The target is shikimate kinase from Aeromonas, possibly a single domain of it, and the design is an 85-residue minibinder. Every structure and outcome here reflects a computer's prediction, and none comes from a lab.

Target sequence: MTNITQEALIKELEKLEAGSIIAIEGPCSSGKTTLSQVISKRLRLQYIDTDCFIINTKDEYISWLDIEHIKEVINSFSDRKKSLIVSGICLQRTLSLIGLSATFTVYIKKLSNEGIWNYGFDISNCMENGDNSIPTLQPHKSDMVYHLEYAPHEKANFIYTYQTD

Starting design: MSRLDLGSMPASADPEEKRAYVRRALADYDIPPADRAALVEAAADFDPDDASTQNRLVSLGYALLIDETDDGRYELTLLRGRSRR

Here is the predicted structure of the unmutated complex.
């Protein structure tokens, strides 16, 4: 099945220079891995999921990641002028900690079968009602704080929206 | 050390020859036996169009970089994460 939004995204990504960092963002279960796999096959690019770099679960999600290893992997692709897809939560924050930024950002909005982006309501609720409305469990707590601070859903170069059945 | 040079091997070598090259290259480094097996298979079966192998290696604390040269060789570099140093 041809997805018009998917084709539009591929066309934008084809314009990028070799050695680009392509960020795929969205909350847990938003379809980041599925979209990354599609782009990877269409453009013949490798992808990495930052969740694969978890080396502990102490404190906040960001402290779970081997960020120096993430940095080495990304720089190794950039140094070879090979573009790389990087997917994950808290992604712009993670890249900032290692002195990097994405060349192009994609944010996934997964709509319910009624056409509603429910995570958007969760963000608005947290903005209006403060600390009591922020999730208490990791990684969801870190991801909501990230959305409030970085607003990836507003700043992305491309908003990838799709509706579930 | 986070970056390990594994040398080069002919890209046209059959899978068992590639396994032998990688096995020999890894012998210079202190890598757990199970990780060696995964790295050997990843290098022998490397497919630039199949990123699932890279994510499996990353989950083990590695990444394998493969560059093809103009003269038909694979140059191999192994990245080792903090948990594997």
């Amino acid at each position: 099945m041809t997805n018009i939004t998917q084709e539009a995204l591929i066309k934008e990504l084809e314009k990028l220079e070799a050695g680009s960092i392509i960020a795929i963002e969205g909350p847990c279960s938003s379809g980041k891995t599925t979209l990354s796999q599609v782009i990877s096959k269409r453009l013949r690019l490798q992808y990495i999921d930052t969740d694969c770099f978890i080396i502990n679960t102490k404190d906040e999600y960001i402290s779970w990641l081997d960020i120096e290893h993430i940095k080495e992997v990304i720089n190794s692709f950039s140094d070879r002028k090979k573009s790389l897809i990087v997917s994950g939560i808290c992604l712009q924050r993670t890249l900032s900690l290692i002195g990097l930024s994405a060349t192009f950002t994609v944010y996934i909005k997964k709509l319910s079968n009624e056409g509603i982006w429910n995570y958007g309501f969760d963000i608005s609720n947290c903005m209006e009602n403060g600390d009591n409305s922020i999730p208490t469990l990791q990684p969801h707590k870190s991801d909501m704080v990230y959305h409030l601070e970085y607003a990836p859903h507003e700043k992305a170069n491309f908003i990838y929206t799709y509706q579930t059945d | 050390m986070s970056r390990l040079d594994l040398g080069s091997m002919p890209a046209s070598a059959d899978p068992e020859e590639k396994r032998a090259y990688v096995r020999r290259a890894l012998a210079d480094y202190d890598i757990p036996p199970a990780d060696r097996a995964a790295l050997v298979e990843a290098a022998a079966d490397f497919d630039p169009d199949d990123a699932s192998t890279q994510n499996r290696l990353v989950s083990l604390g590695y990444a394998l970089l493969i560059d093809e040269t103009d003269d038909g060789r694979y140059e191999l570099t192994l990245l080792r994460g903090r948990s594997r140093r």

The binder starts with its third helix against target Q46, Y47, C52 and F53, and its second and third strands against the target helix that carries E72 to R80. Binder L65 rests on target S76, F77 and R80, and binder L79 on target E72 and V73. Binder D67 forms salt bridges with target R80 and K82. Each variant is built on the running best and compared with it.

Give a verdict on R3G with L79E: tighter, looser, or the same predicted binding? Much looser. Binder R3, in the first strand, hydrogen-bonds to target S76 before the change, while L79 touches target E72 and V73. Afterwards the binder has no reliable placement. A glutamate beside E72 could be repelled, and glycine could weaken the strand, so either edit may be responsible.

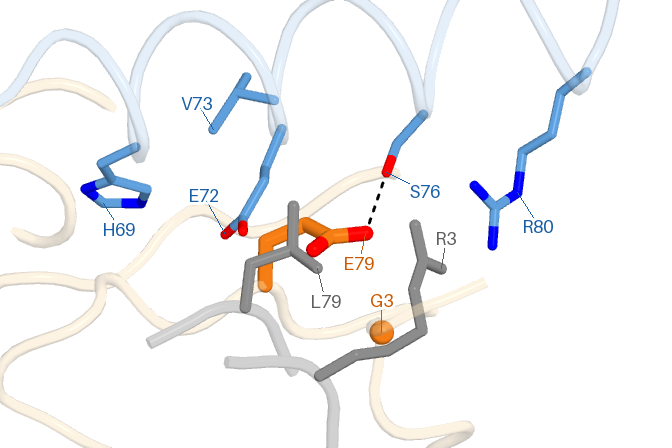
L79E and R3G near target H69, E72, V73, S76 and R80, with old side chains in gray, new ones in orange and target residues in blue. Only one of the repeated predictions is pictured each time, with dashes for its possible hydrogen bonds; the text follows the consensus of the predictions, so the two can differ.

Is the D47E variant a weaker or stronger partner for the target? Stronger, the prediction says. This loop position makes no lasting contact with either side chain, so the gain has no direct explanation. Elsewhere, binder D49 shifts its packing from target R44 to K41, and binder Q54 and A63 settle against target I48 and V73 respectively, while binder S2 loses its hydrogen bond to target E72. D47E is carried forward.

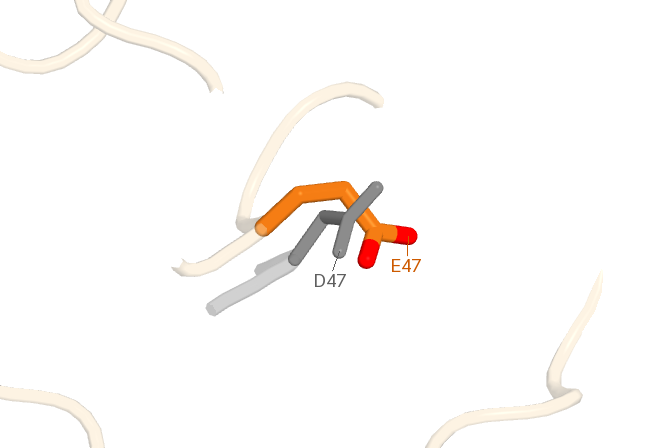
D47E, with no target residue near enough to draw.

Does Q54I with G81N reduce the binder's predicted hold on the target? Yes, greatly. In the running best, Q54 in the third helix lies against target I48, and loop residue G81 grazes target H69 and E72. The variant cannot be placed with confidence. Branched isoleucine may suit the helix poorly, or the loop may need glycine's flexibility.

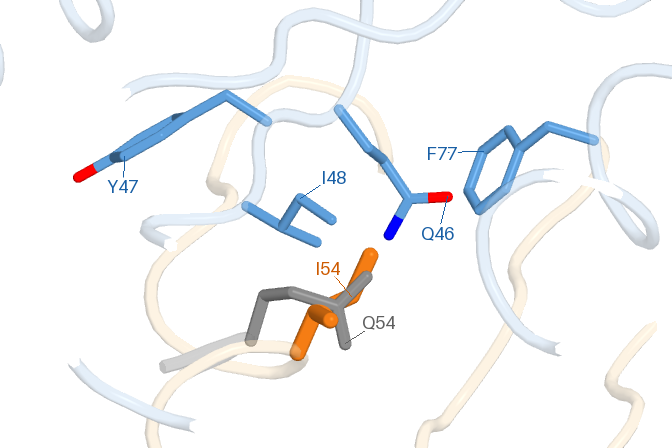
Q54I with target Q46, Y47, I48 and F77.

Would ordering A51G with L79F give me a better binder than I have now? No, a far worse one is expected. Without its methyl group, binder position 51 hardly reaches target Y47. Binder F79 keeps the leucine's contact with target S76 but loses V73. Both edits give up hydrophobic packing, which plausibly outweighs a new salt bridge from binder R82 to target D66.

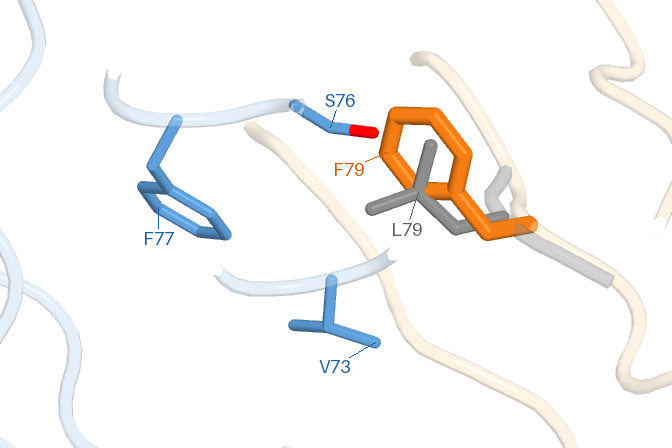
L79F with target V73, S76 and F77.

Is the variant with L65N and D67E a stronger or weaker binder than the running best? Much weaker, as modelled. Binder E67 preserves the salt bridges to target R80 and K82. Binder N65 hydrogen-bonds to target S76 and R80 but gives up the leucine's packing against F77 and K82. Polar bonds may be a poor trade for covering an aromatic ring, though neither edit is tested alone.

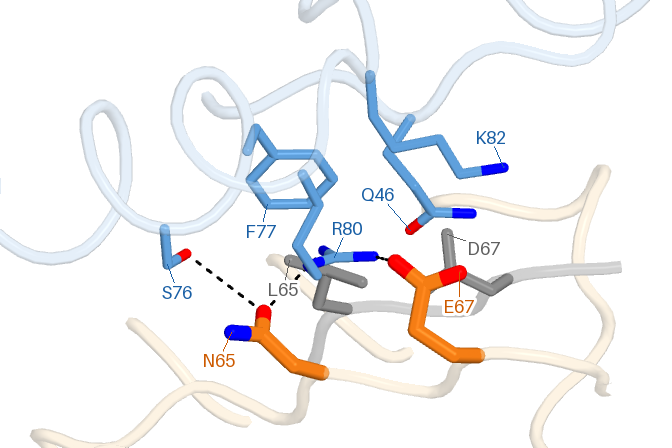
L65N and D67E with target Q46, S76, F77, R80 and K82.

What is the verdict on L64R: tighter, looser, or the same? Far looser, by prediction. Binder L64, in the second strand, hydrogen-bonds to target Q46 through its backbone, and with arginine no dependable pose emerges. That bond needs no particular side chain, so perhaps the long, charged replacement crowds the interface or disturbs the strand.

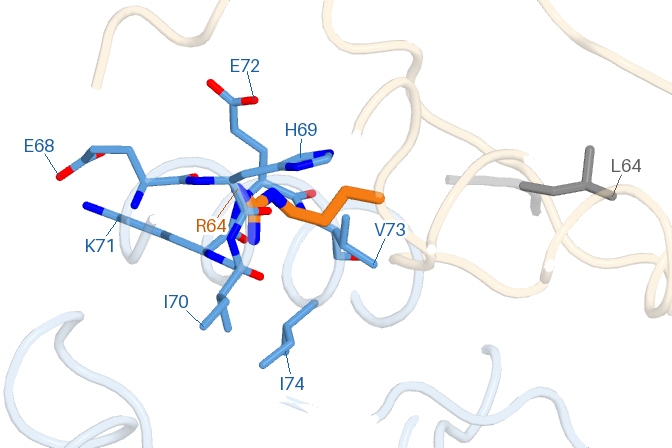
L64R, laid onto the earlier design's pose, with target E68 through I74.

Do Y62R and L65D make a weaker or stronger partner? Far weaker, it appears from the model. Binder Y62 only brushes target H69, whereas L65 covers target S76, F77, R80 and K82. With both replaced, the binder's position becomes uncertain. A short, charged aspartate seems ill suited to covering F77, but the arginine may contribute too.

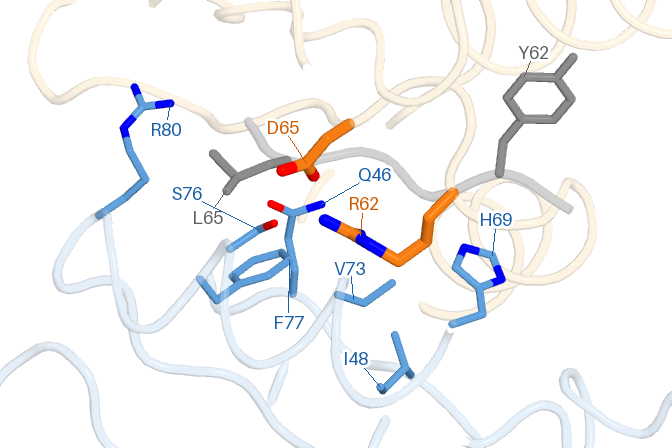
L65D and Y62R, laid onto the earlier design's pose, with target Q46, I48, H69, V73, S76, F77 and R80.

May I ask whether S2A with Y62M reduces the predicted hold? Yes, sharply. Binder S2 has no steady contact in the running best and Y62 is marginal at target H69, yet the variant finds no convincing pose. These contacts do not account for so large a loss.

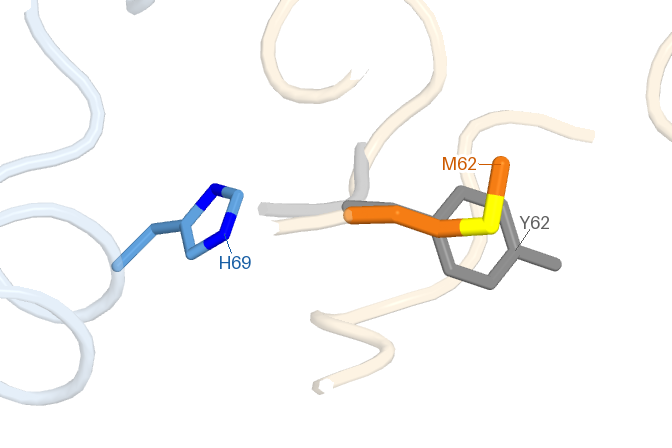
Y62M with target H69.

Would ordering R80I get me a better binder? No, the prediction is for a much worse one. The binder's R80, in the third strand, has no consistent target contact. Isoleucine just grazes target E72, and binder R85 gains a salt bridge to that glutamate. Nothing in these changes explains the drop.

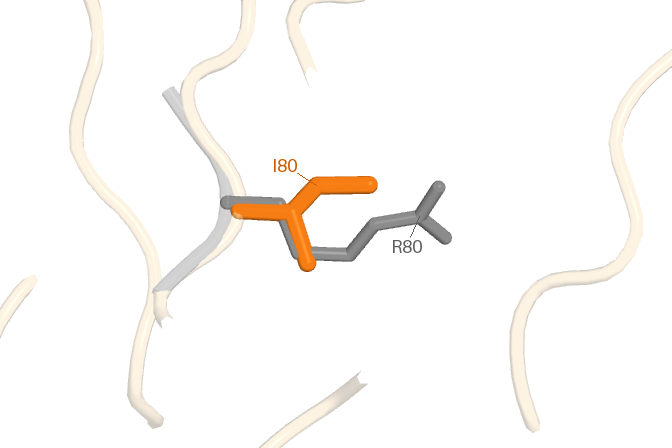
R80I, with no target residue close enough to show.

Is P48L with L65E stronger or weaker than the running best? Weaker, in the prediction. Binder L48 packs against target R44 and L45, which the loop's proline only skims. Binder E65 still touches target F77, hydrogen-bonds to S76 and forms a salt bridge with R80, but loses K82. The contacts look favorable, so the cause is unclear; partly burying a charge may cost more than it returns.

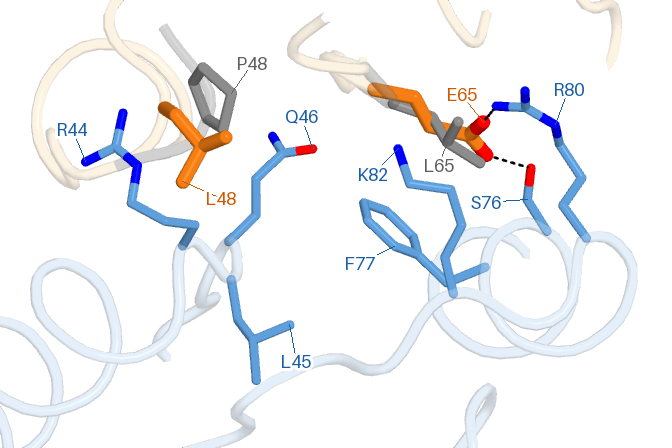
L65E and P48L with target R44, L45, Q46, S76, F77, R80 and K82.

Give a verdict on T77V with L79V: tighter, looser, or the same? Much tighter, as computed. Binder V77 gives up the threonine's hydrogen bond to target R80. Binder V79 packs against target E72 and V73, where leucine meets V73 and S76, and its backbone hydrogen-bonds to target H69. Binder S2 and R3 also engage target E72, through a hydrogen bond and a salt bridge respectively. Valine favors strands, and its smaller size at 79 may let the third strand sit closer, but the credit belongs to the pair. Both edits are carried forward.

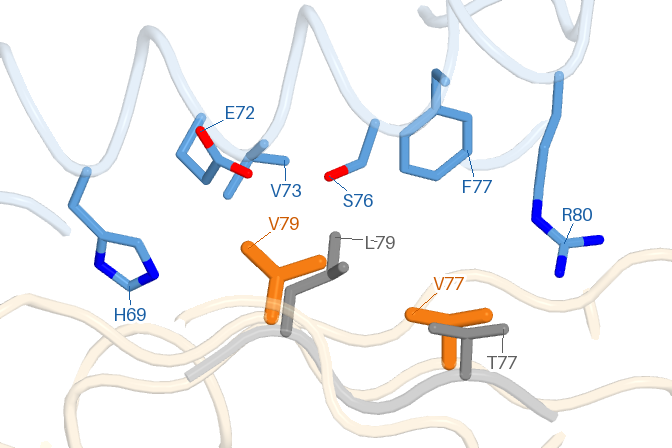
L79V and T77V with target H69, E72, V73, S76, F77 and R80.

Is the variant with M1S and D5E a weaker or stronger partner? Apparently neither, going by the prediction. Binder position 1 stays free of steady contacts, while the longer E5 reaches target R80 for a new salt bridge. Losing the packing of binder Q54 on target I48 and the backbone bond from binder I66 to target K82 may offset it. The running best stands.

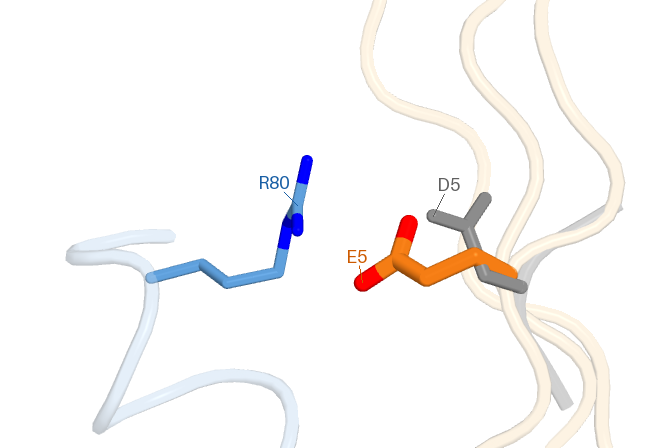
D5E with target R80.

Does L65V reduce how well the binder holds on? No, the predicted hold is about the same. Valine still packs against target S76, F77 and K82, though it lets go of R80, and the backbones of binder G61 and Y62 gain hydrogen bonds to target H69. A smaller aliphatic side chain seems sufficient here, but L65 stays.

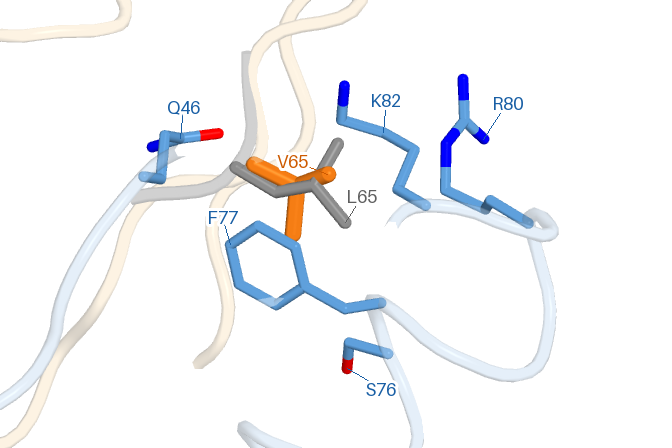
L65V with target Q46, S76, F77, R80 and K82.

Would ordering E68D give me a better binder? No, a roughly equivalent one is expected. At this second-strand position, either acid forms a salt bridge with target R44, which suggests that charge matters more than length. Binder I66 loses its backbone bond to target K82, and binder E75 its salt bridge to target R80, with little apparent cost. The edit is not kept.

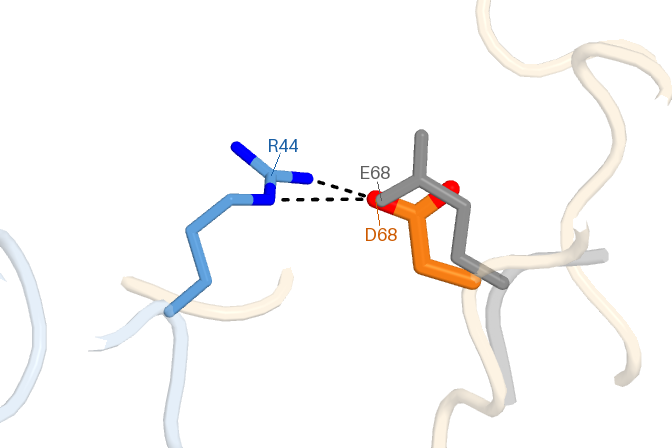
E68D with target R44.

Is L65F with D67N stronger or weaker than the running best? Far weaker, as predicted. The binder's L65 packing and D67 salt bridges give way to a complex with no trustworthy arrangement. Phenylalanine may be too bulky beside target F77, and neutral asparagine cannot pair its charge with target R80 and K82. Their effects cannot be separated.

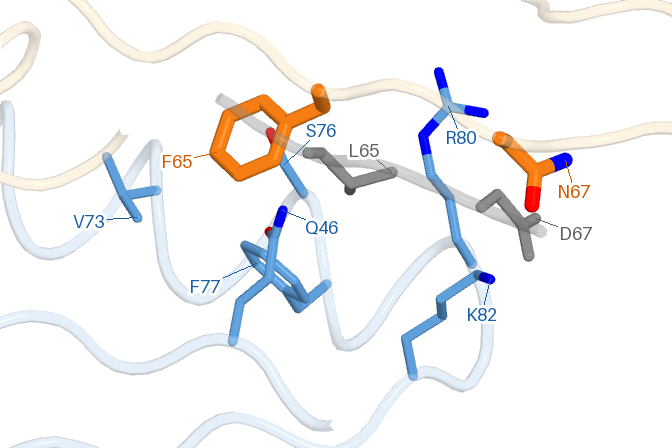
L65F and D67N with target Q46, V73, S76, F77, R80 and K82.

And the verdict on R80Y: tighter, looser, or the same? Much looser, in the model. The binder's arginine only skims target H69, and tyrosine is just as marginal at H69 and E72. Other contacts shift: binder F46 gains target Q46, while binder Q54 loses target I48 and binder L65 loses target K82. Since isoleucine also fares badly here, the arginine may help indirectly, through its charge or the binder's fold.

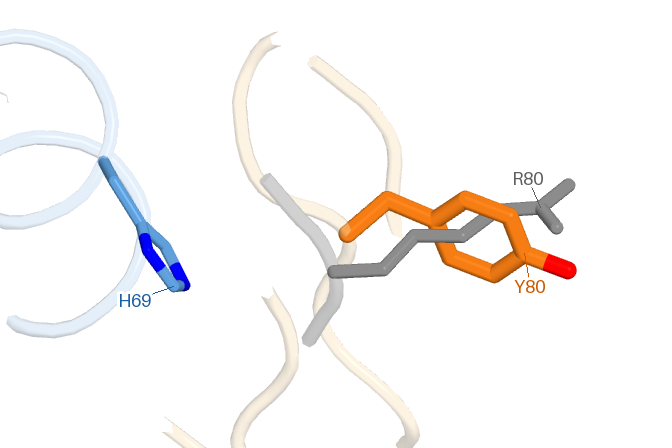
R80Y with target H69.

The overall best carries D47E, T77V and L79V. It is predicted to bind far better than the starting design, with a confidently modelled interface.

Final design: MSRLDLGSMPASADPEEKRAYVRRALADYDIPPADRAALVEAAADFEPDDASTQNRLVSLGYALLIDETDDGRYELVLVRGRSRR

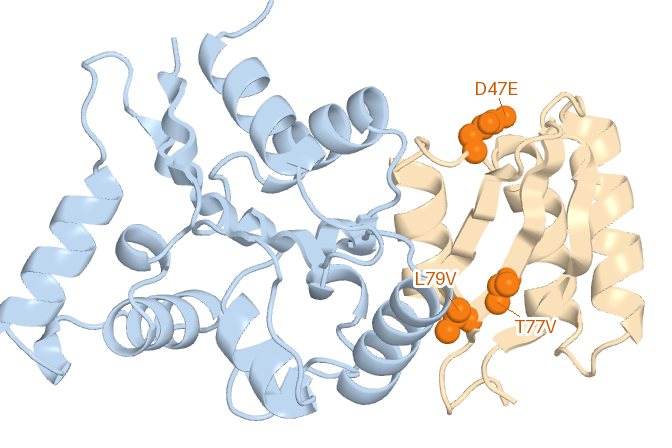
The whole final complex, with the target in pale blue, the binder in pale orange and side chains that differ from the start as orange spheres.

For this target, the predictions favor compact hydrophobic side chains along the helix bearing V73 and F77: leucine or valine at binder 65, and valines together at binder 77 and 79. They favor acids at binder 67, 68 and 75, facing target R44, R80 and K82, with binder S2 and R3 meeting target E72. The backbones of binder 64 and 66 hold target Q46, while binder A51, Q54, N55 and V58 cover target Y47, I48, C52 and F53. Glutamate is preferred to aspartate at binder 47, despite its lack of direct contact.

The clearest changes to avoid are arginine at binder 64 and isoleucine or tyrosine at binder 80, each costly on its own. Polar, charged or aromatic residues at binder 65, glutamate or phenylalanine at 79, and replacements for Y62 also look unfavorable, though they appear only alongside other edits.